Editing a nanobody against a PorT family protein

The target, a PorT family protein from Bacteroidota: MSYFKILSLLGFLFTATFPAIGQEKADDSRNKIQFGLKAGLNYSNVYNRKGEAFKPMAKPGFVGGGFVSIPLTTHMGAQIELLYSQKGFSATGIILGEPYDFKRTSSYIDLPLLFAFKPSTLLTLLGGPQYSYLVRQKDVFATAGSSIEQEQEFLKDDERVHTFCFVLGADVNLKNFIVSGRAGWDLLDNSKNEVTATPKYKNAWIQMTLGYRFYQ

The starting nanobody: QVQLQESGGGLVQAGGSLRLSCAASGNIFGILIMGWYRQAPGKERELVASINSGGRTNYADSVKGRFTISRDNAKNTVYLQMNSLKPEDTAVYYCAAAVFPRNYGGRTYYPFALYWGQGTQVTVSS

Modelled complex:
């Protein structure tokens, strides 16, 4: 392998890593359809509780998926996302003299349909409705040195599998990379059954993601 | 339906021993913790001992060193070995358990409940 071929490969790698910088400076990306991937964390809890009293605490969860950004004008657009999103809460209590921990993880497929305001190429403000589909719910009860896990089987008469949410947030756009912060909350209770003895609540979460846009 | 069935109570002289048993039966997914309470005449029910599914125990100060709680997870049964019994130990002893009923048919949303046995009398004579 000649020294010239090694230098050519390094030059190619260097130029391949900077095309997005040059493209962003030359073109206004707010006028183009964009798509990408994102991943990050939710910090979720519950609110508007009805039924049994308990003291919930926020818990972390994973979120990830893809998005499409569709321009309407230079400063306005729409964004559609498809996310796998873990929500839920934790709680603590004492039973028979023993402290316990409880964690509920509710995993959703989220479909946000967002309006976007783009005052610059750096900042995007987002808000709108979200459809959410519950795909998995897992409860973990733990005491010192032991735990019991129970994965919920969904009932069409009890758990609300199809729900709606509202989301607000902002993106900081750094060339192909996106740092996103959001808040979201359910508009409907977790249960369809009004007369159950089970606790009723709505999810609320703060979301932080890192994303990558694919151009061209 | 979950049920707790106690056995092993009775009359014993001071300094003697008894062994209480409590078996949980019914539609059980799991039991987080089992234990014993007692209630003497004219007094409130008090925790005597408890044991979680991993074997961690908790005892009232008045029974430490004299009582031993143990658990057979395969049989969903808890035992209370009561040694060096005193007249002050005279009470009705109640089994209690934090039970996760089997989520059969998917109806259970709040998965555990506290269940109580019917009680068994322990009398310690002078």
């Amino acid at each position: 392998m000649s020294y010239f071929k090694i230098l050519s490969l390094l030059g190619f790698l260097f130029t391949a890593t900077f095309p997005a910088i040059g493209q962003e400076k030359a073109d206004d990306s707010r006028n183009k359809i964009q798509f990408g991937l994102k991943a990050g964390l939710n910090y979720s809890n519950v609110y508007n509780r009805k039924g049994e009293a308990f003291k919930p605490m926020a818990k972390p969860g994973f979120v990830g998926g893809g998005f499409v950004s569709i321009p309407l004008t230079t400063h306005m657009g729409a964004q559609i996302e498809l996310l796998y999103s873990q929500k839920g809460f934790s709680a603590t209590g004492i039973i028979l003299g023993e402290p316990y921990d409880f964690k509920r993880t509710s995993s959703y497929i989220d479909l946000p349909l967002l309006f976007a305001f783009k005052p610059s190429t750096l900042l995007t403000l987002l808000g709108g409705p979200q459809y959410s589909y519950l795909v998995r719910q897992k409860d973990v009860f733990a005491t010192a040195g032991s735990s019991i896990e129970q994965e919920q089987e969904f009932l069409k008469d009890d758990e609300r599998v199809h729900t709606f949410c509202f989301v607000l947030g902002a993106d900081v756009n750094l060339k192909n990379f996106i740092v996103s912060g959001r808040a979201g909350w359910d508009l409907l209770d977790n249960s369809k059954n009004e007369v159950t003895a089970t606790p009723k609540y709505k999810n609320a979460w703060i979301q932080m993601t890192l994303g990558y846009r694919f151009y061209q | 339906q979950v049920q707790l069935q106690e056995s092993g109570g009775g009359l014993v002289q001071a300094g003697g021993s008894l062994r209480l048993s409590c078996a949980a039966s019914g539609n059980i997914f799991g039991i987080l913790i089992m234990g014993w309470y007692r209630q003497a005449p004219g007094k409130e029910r008090e925790l005597v001992a408890s044991i979680n599914s991993g074997g961690r125990t908790n005892y009232a100060d008045s029974v430490k060193g004299r009582f031993t709680i143990s658990r057979d997870n395969a049989k969903n049964t808890v035992y209370l070995q009561m040694n060096s019994l005193k007249p002050e130990d005279t009470a009705v002893y109640y089994c209690a358990a934090a039970v996760f009923p089997r989520n059969y048919g998917g109806r259970t949303y709040y998965p555990f409940a506290l269940y109580w046995g019917q009680g068994t009398q322990v009398t310690v004579s002078s």

The site includes nonpolar target side chains at Ile95, Leu96, Phe141 and Ile148. The binder covers them with its CDR1 and CDR3 loops and framework residues, while CDR2 adds hydrogen bonds. CDR3 also reaches target Arg104 and Pro199. Numbering runs sequentially along each chain, not by an antibody scheme.

Every structure and every effect on binding here is computed, not measured. Each trial edits the best design so far, called the template.

Q: Trial 1 combines p.Phe100Tyr and p.Pro101Leu in CDR3. The phenylalanine rests against target Phe141 and Ile148; the proline has no consistent partner. Claim: this variant is a better predicted binder than the template. Agree or disagree?

A: Disagree; it is about equal, and the template stays. Binder Tyr100 keeps only target Ile148, while the leucine grazes target Gln150.

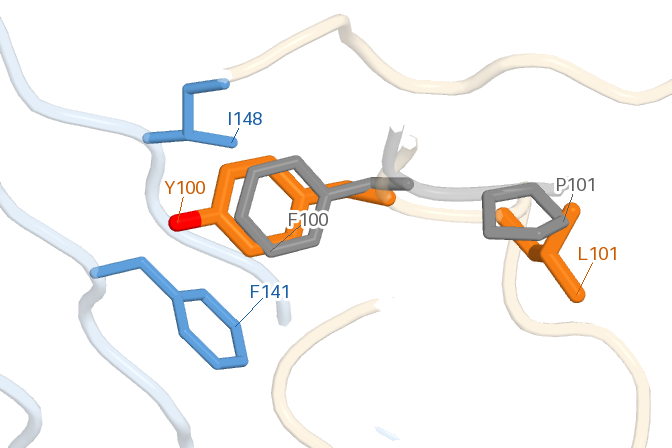
Edits p.Phe100Tyr and p.Pro101Leu, with old side chains gray, new ones orange, and target Phe141 and Ile148 blue. Each close-up shows one of several predicted models, with close polar atoms joined by dashes; the description keeps to bonds found in a majority of the models.

Q: Trial 2 pairs p.Phe29Thr in CDR1 with p.Ser53Phe in CDR2. The original phenylalanine touches target Ile148 and Gln150, and the serine hydrogen-bonds to target Ser146. Does the pair improve affinity?

A: No, predicted affinity is about equal, and neither edit is kept. Both positions disengage, but the pose shifts and binder Leu32 gains target Phe141, perhaps compensating.

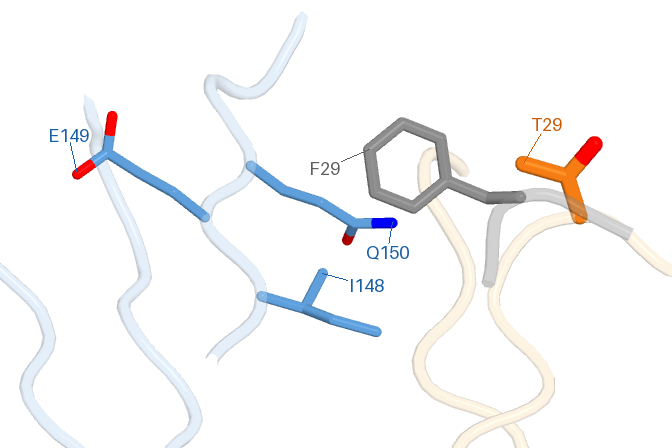
Edit p.Phe29Thr with target Ile148, Glu149 and Gln150.

Q: Trial 3 makes p.Tyr109Leu in CDR3. The tyrosine hydrogen-bonds to target Arg104 and Tyr201 and lies against Glu159, Thr198 and Pro199. For binding, is this an upgrade or a downgrade?

A: Neither; it is a predicted sideways move, so the template stands. Leucine meets target Phe54, Phe89, Phe102 and Pro199, trading hydrogen bonds for nonpolar packing.

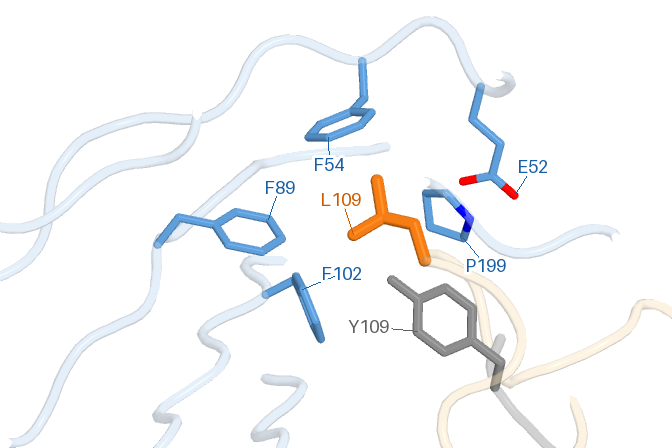
Edit p.Tyr109Leu with target Phe54, Phe89, Phe102 and Pro199, the old binder overlaid on the new pose.

Q: Trial 4 replaces the same hydrogen-bonding tyrosine through p.Tyr109Lys. Would this hurt how the binder sticks?

A: No, no real effect is expected, and the template stays. Lysine only brushes target Thr198, suggesting that the tyrosine's contacts contribute little here.

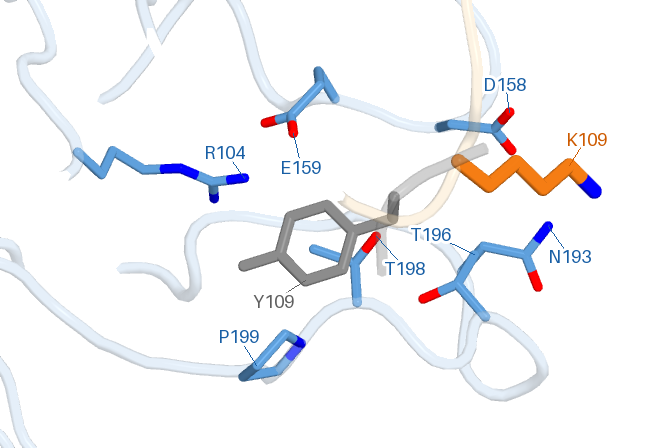
Edit p.Tyr109Lys with target Arg104, Glu159, Thr198 and Pro199.

Q: Trial 5 combines p.Tyr109Pro, at that tyrosine again, with p.Ile31Thr in CDR1, where isoleucine skims target Ile148. Judge the variant: does predicted binding drop?

A: No, it holds steady, and neither edit is kept. Threonine still skims Ile148, proline finds no lasting partner, and binder Arg56 loses its salt bridge to target Glu98. Binder position 109 appears permissive in this template.

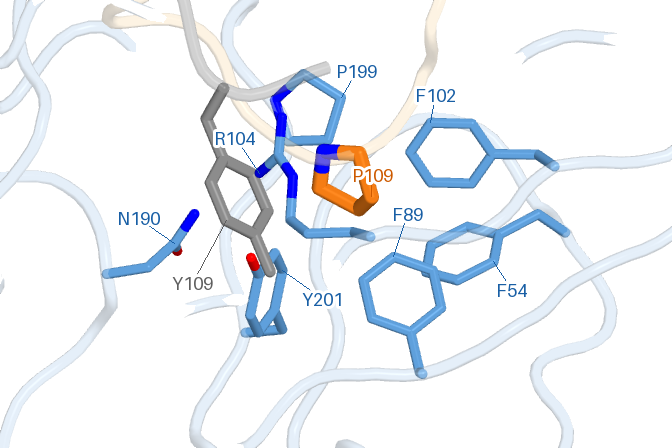
Edit p.Tyr109Pro with target Arg104, Pro199 and Tyr201, the old binder overlaid on the new pose.

Q: Trial 6 makes p.Arg107Thr in CDR3, where arginine leans on target Leu155. Claim: this variant binds better than the template. Agree or disagree?

A: Disagree; modelled binding is about equal, so arginine stays. Threonine lightly touches target Asp158 and Thr198, and binder Asn103 picks up target Gln152. The Leu155 contact seems dispensable.

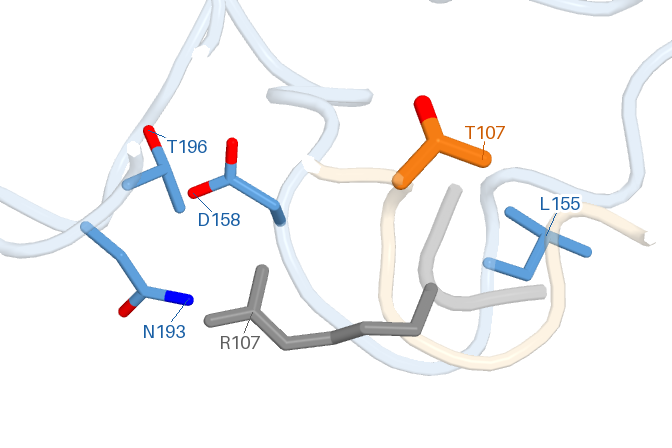
Edit p.Arg107Thr with target Leu155 and Asp158.

Q: Trial 7 makes p.Phe112Ile in CDR3, whose ring sits against target Ile95, Tyr100 and Phe141. Does it give better affinity than the template has?

A: No, computed affinity is about equal, and phenylalanine stays. Isoleucine retains target Ile95 and Tyr100, which may suffice, although the pose shifts and CDR2 loses polar contacts with target Leu96, Gly97 and Glu98.

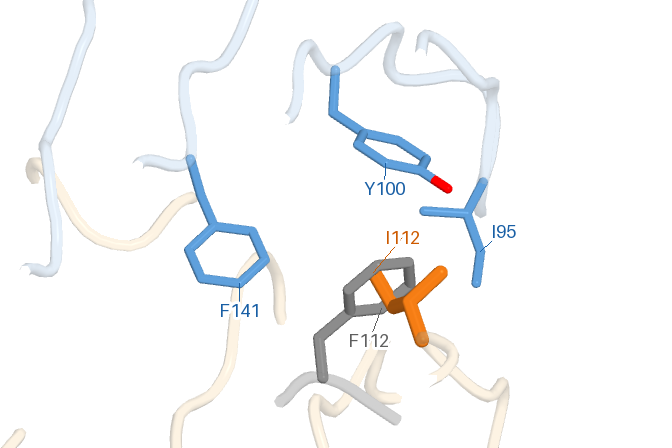
Edit p.Phe112Ile with target Ile95, Tyr100 and Phe141.

Q: Trial 8 makes p.Gly106Pro at a CDR3 glycine with no regular target contact. Is this an upgrade or a downgrade for binding?

A: A predicted upgrade, and it becomes the template. Proline nestles against target Leu134, Phe154, Asp158 and Arg160, and its backbone hydrogen-bonds to Gln137. The pose shifts, adding hydrogen bonds from binder Arg102 and Tyr104 to target Gln150 and Asp139, respectively. The ring probably supplies packing surface that glycine lacks while stiffening the loop.

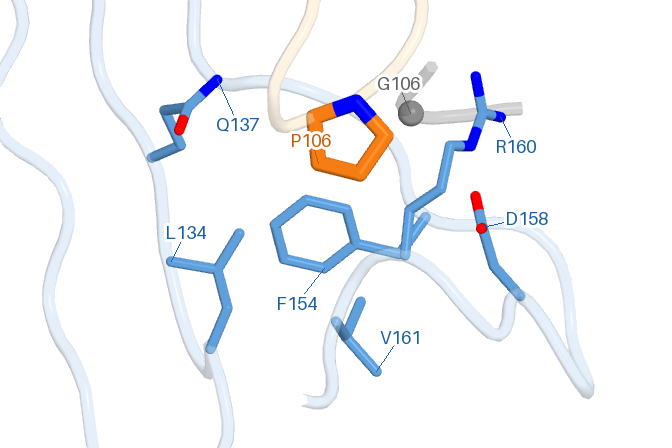
Edit p.Gly106Pro with target Leu134, Gln137, Phe154 and Arg160, the old binder overlaid on the new pose.

Q: Trial 9 makes p.Arg107Ser. This arginine now forms a salt bridge with target Asp186, hydrogen-bonds to the target backbone at Arg160 and Leu188, and touches Asn190. Would the edit hurt binding?

A: No, the prediction shows no real effect, and the template stays. Serine keeps only target Asn190. Binder Pro106 gains a backbone hydrogen bond to target Arg104, but the contacts do not clearly explain why the losses cost so little.

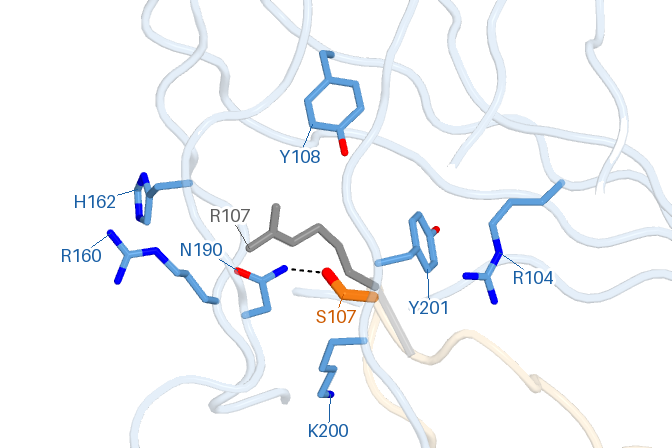
Edit p.Arg107Ser with target Arg104, Arg160 and Asn190.

Q: Trial 10 makes p.Phe100Met, where the ring now contacts target Asp139, Phe141, Ile148 and Gln150. Judge the variant: does predicted binding drop?

A: No, it climbs, and the edit joins the template. Methionine retains only target Gln150, and some hydrogen bonds disappear elsewhere, but binder Asn103 gains bonds to target Gln150 and Glu153. A flexible side chain may let the loop settle in a way that phenylalanine, or the earlier tyrosine, does not.

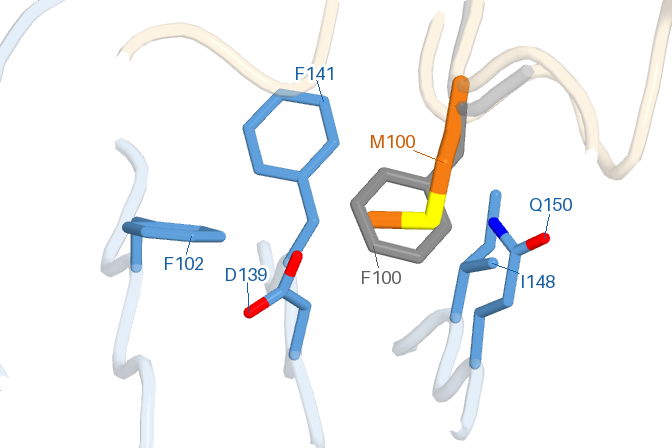
Edit p.Phe100Met with target Asp139, Phe141, Ile148 and Gln150.

Q: Trial 11 makes p.Asn103Tyr in CDR3. The asparagine's backbone hydrogen-bonds to target Gln150, and its side chain to the backbone of target Glu153. Claim: this variant is a better binder. Agree or disagree?

A: Disagree; it is predicted to bind worse and is set aside. Tyrosine rests on target Leu155 but loses both bonds, apparently a poor exchange.

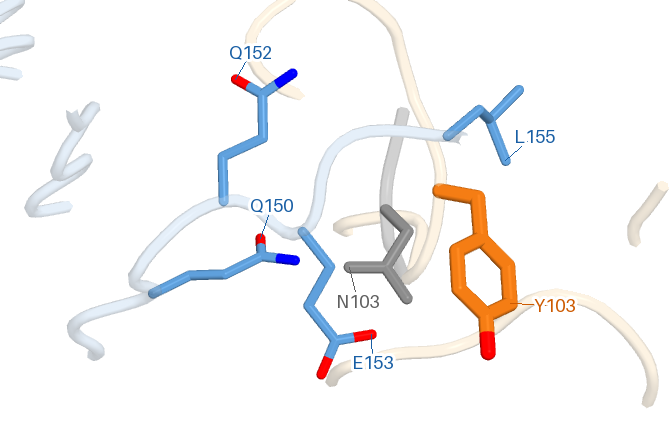
Edit p.Asn103Tyr with target Gln150, Glu153 and Leu155.

Q: Trial 12 makes p.Phe29Ile in CDR1, where the ring now spans target Ile148, Glu149 and Gln150. Does it improve affinity?

A: No, predicted affinity is far poorer, so phenylalanine stays. Isoleucine reaches only target Gln150, the pose shifts, and binder Asn103 and Tyr104 lose hydrogen bonds. Since threonine is tolerated in trial 2, alongside another edit, the ring may matter specifically for bracing the newer CDR3 arrangement.

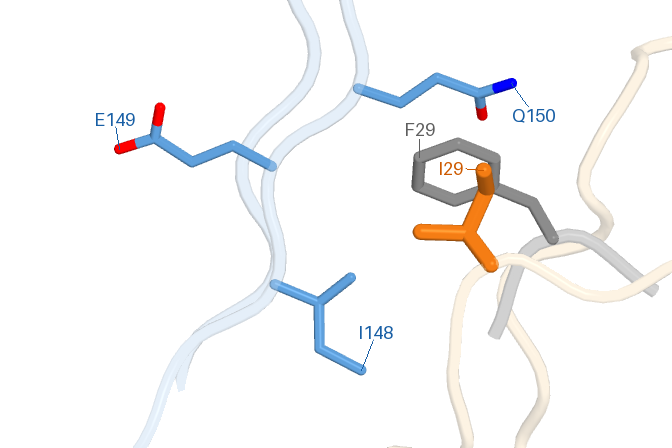
Edit p.Phe29Ile with target Ile148, Glu149 and Gln150.

Q: Trial 13 makes p.Asn103Asp, replacing the asparagine bonded to target Gln150 and Glu153. For binding, an upgrade or a downgrade?

A: A predicted downgrade, which is not kept. Aspartate holds no stable contact, and binder Gly105 loses its hydrogen bond to target Gln152. Neither aspartate nor tyrosine reproduces asparagine's compact hydrogen-bond donor, which may explain both results.

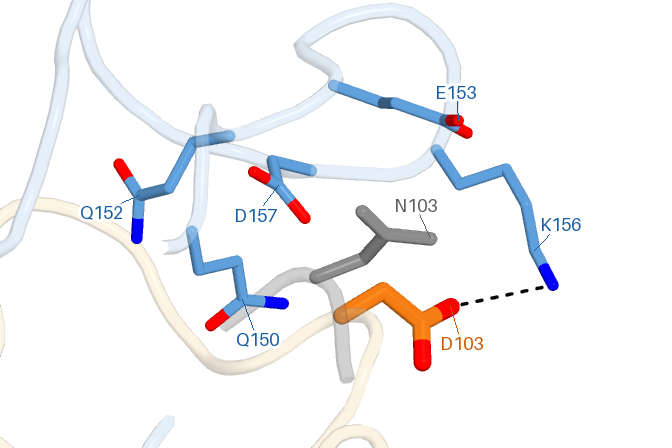
Edit p.Asn103Asp with target Gln150, Gln152 and Glu153.

Q: Trial 14 makes p.Leu32Lys in CDR1, where leucine lies against target Phe141, Thr143 and Ile148. Would this hurt how the binder sticks?

A: Yes, it is predicted to hurt badly, and leucine stays. The binder cannot be placed reliably, so its new contacts are unknown. Burying a charge against this largely nonpolar patch is a plausible cause.

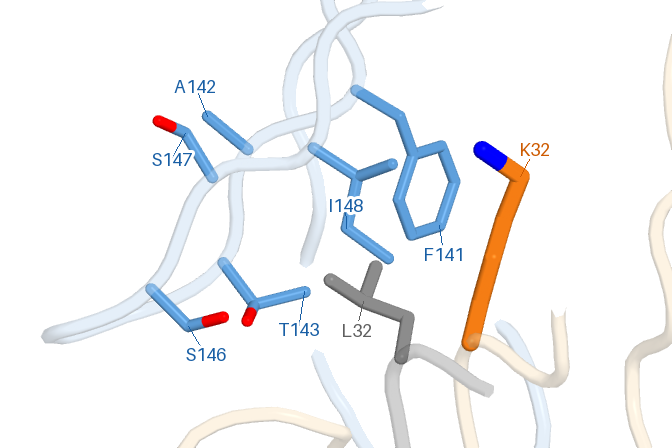
Edit p.Leu32Lys with target Phe141, Thr143 and Ile148.

Q: Trial 15 pairs p.Leu32Pro, on that same patch, with p.Thr108Asp in CDR3. The threonine touches target Thr198, and its backbone hydrogen-bonds to target Arg104. Judge the variant: does predicted binding drop?

A: No, it climbs, and both edits are kept. Proline stays against target Phe141 and Ile148, while aspartate keeps Thr198 and forms a salt bridge with target Lys200. Binder Leu47 and Ser50 regain target Leu96, though the binder's Arg56 salt bridge and some contacts with target Gln150 disappear. Charge pairing with preserved nonpolar packing could explain the gain, but neither edit is tested alone.

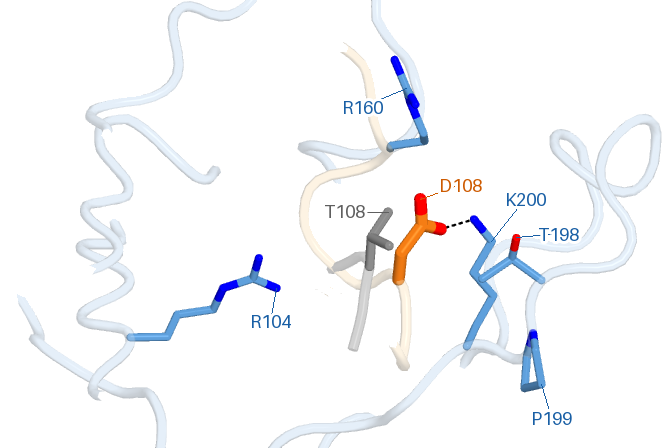
Edit p.Thr108Asp with target Arg104, Thr198 and Lys200.

The best design carries p.Leu32Pro, p.Phe100Met, p.Gly106Pro and p.Thr108Asp. It is predicted to bind far better than the start, with moderate confidence in the modelled interface.

Its sequence: QVQLQESGGGLVQAGGSLRLSCAASGNIFGIPIMGWYRQAPGKERELVASINSGGRTNYADSVKGRFTISRDNAKNTVYLQMNSLKPEDTAVYYCAAAVMPRNYGPRDYYPFALYWGQGTQVTVSS

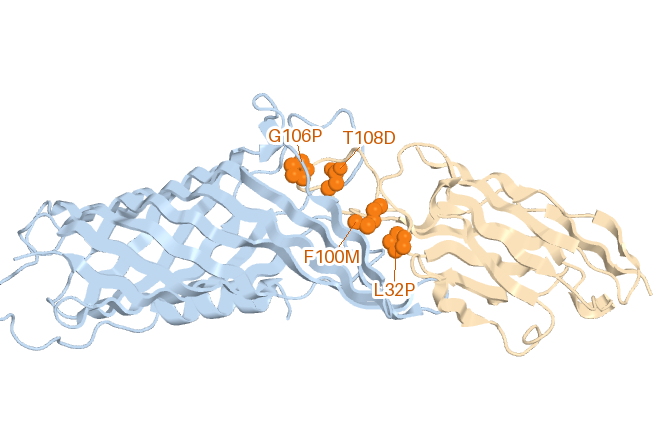
The final complex, with the target pale blue, the binder pale orange, and side chains that differ from the start as orange spheres.

Against this target, the predictions favor nonpolar cover around target Phe141 and Ile148: an aromatic ring at binder position 29, a nonpolar residue at 32 and flexible methionine at 100. In CDR3 they favor proline at 106, against target Leu134 and Phe154, and, together with binder Pro32, aspartate at 108 facing target Lys200. Binder Ile33, Tyr37, Leu47 and Leu114 surround target Leu96, though no trial tests them.

The predictions argue against lysine at binder position 32 and, once CDR3 has resettled, against isoleucine at 29 or replacing the amide of Asn103 with a ring or an acid. Binder positions 107, 109 and 112 tolerate the edits tried without improving, so a well-connected side chain is not necessarily an essential one.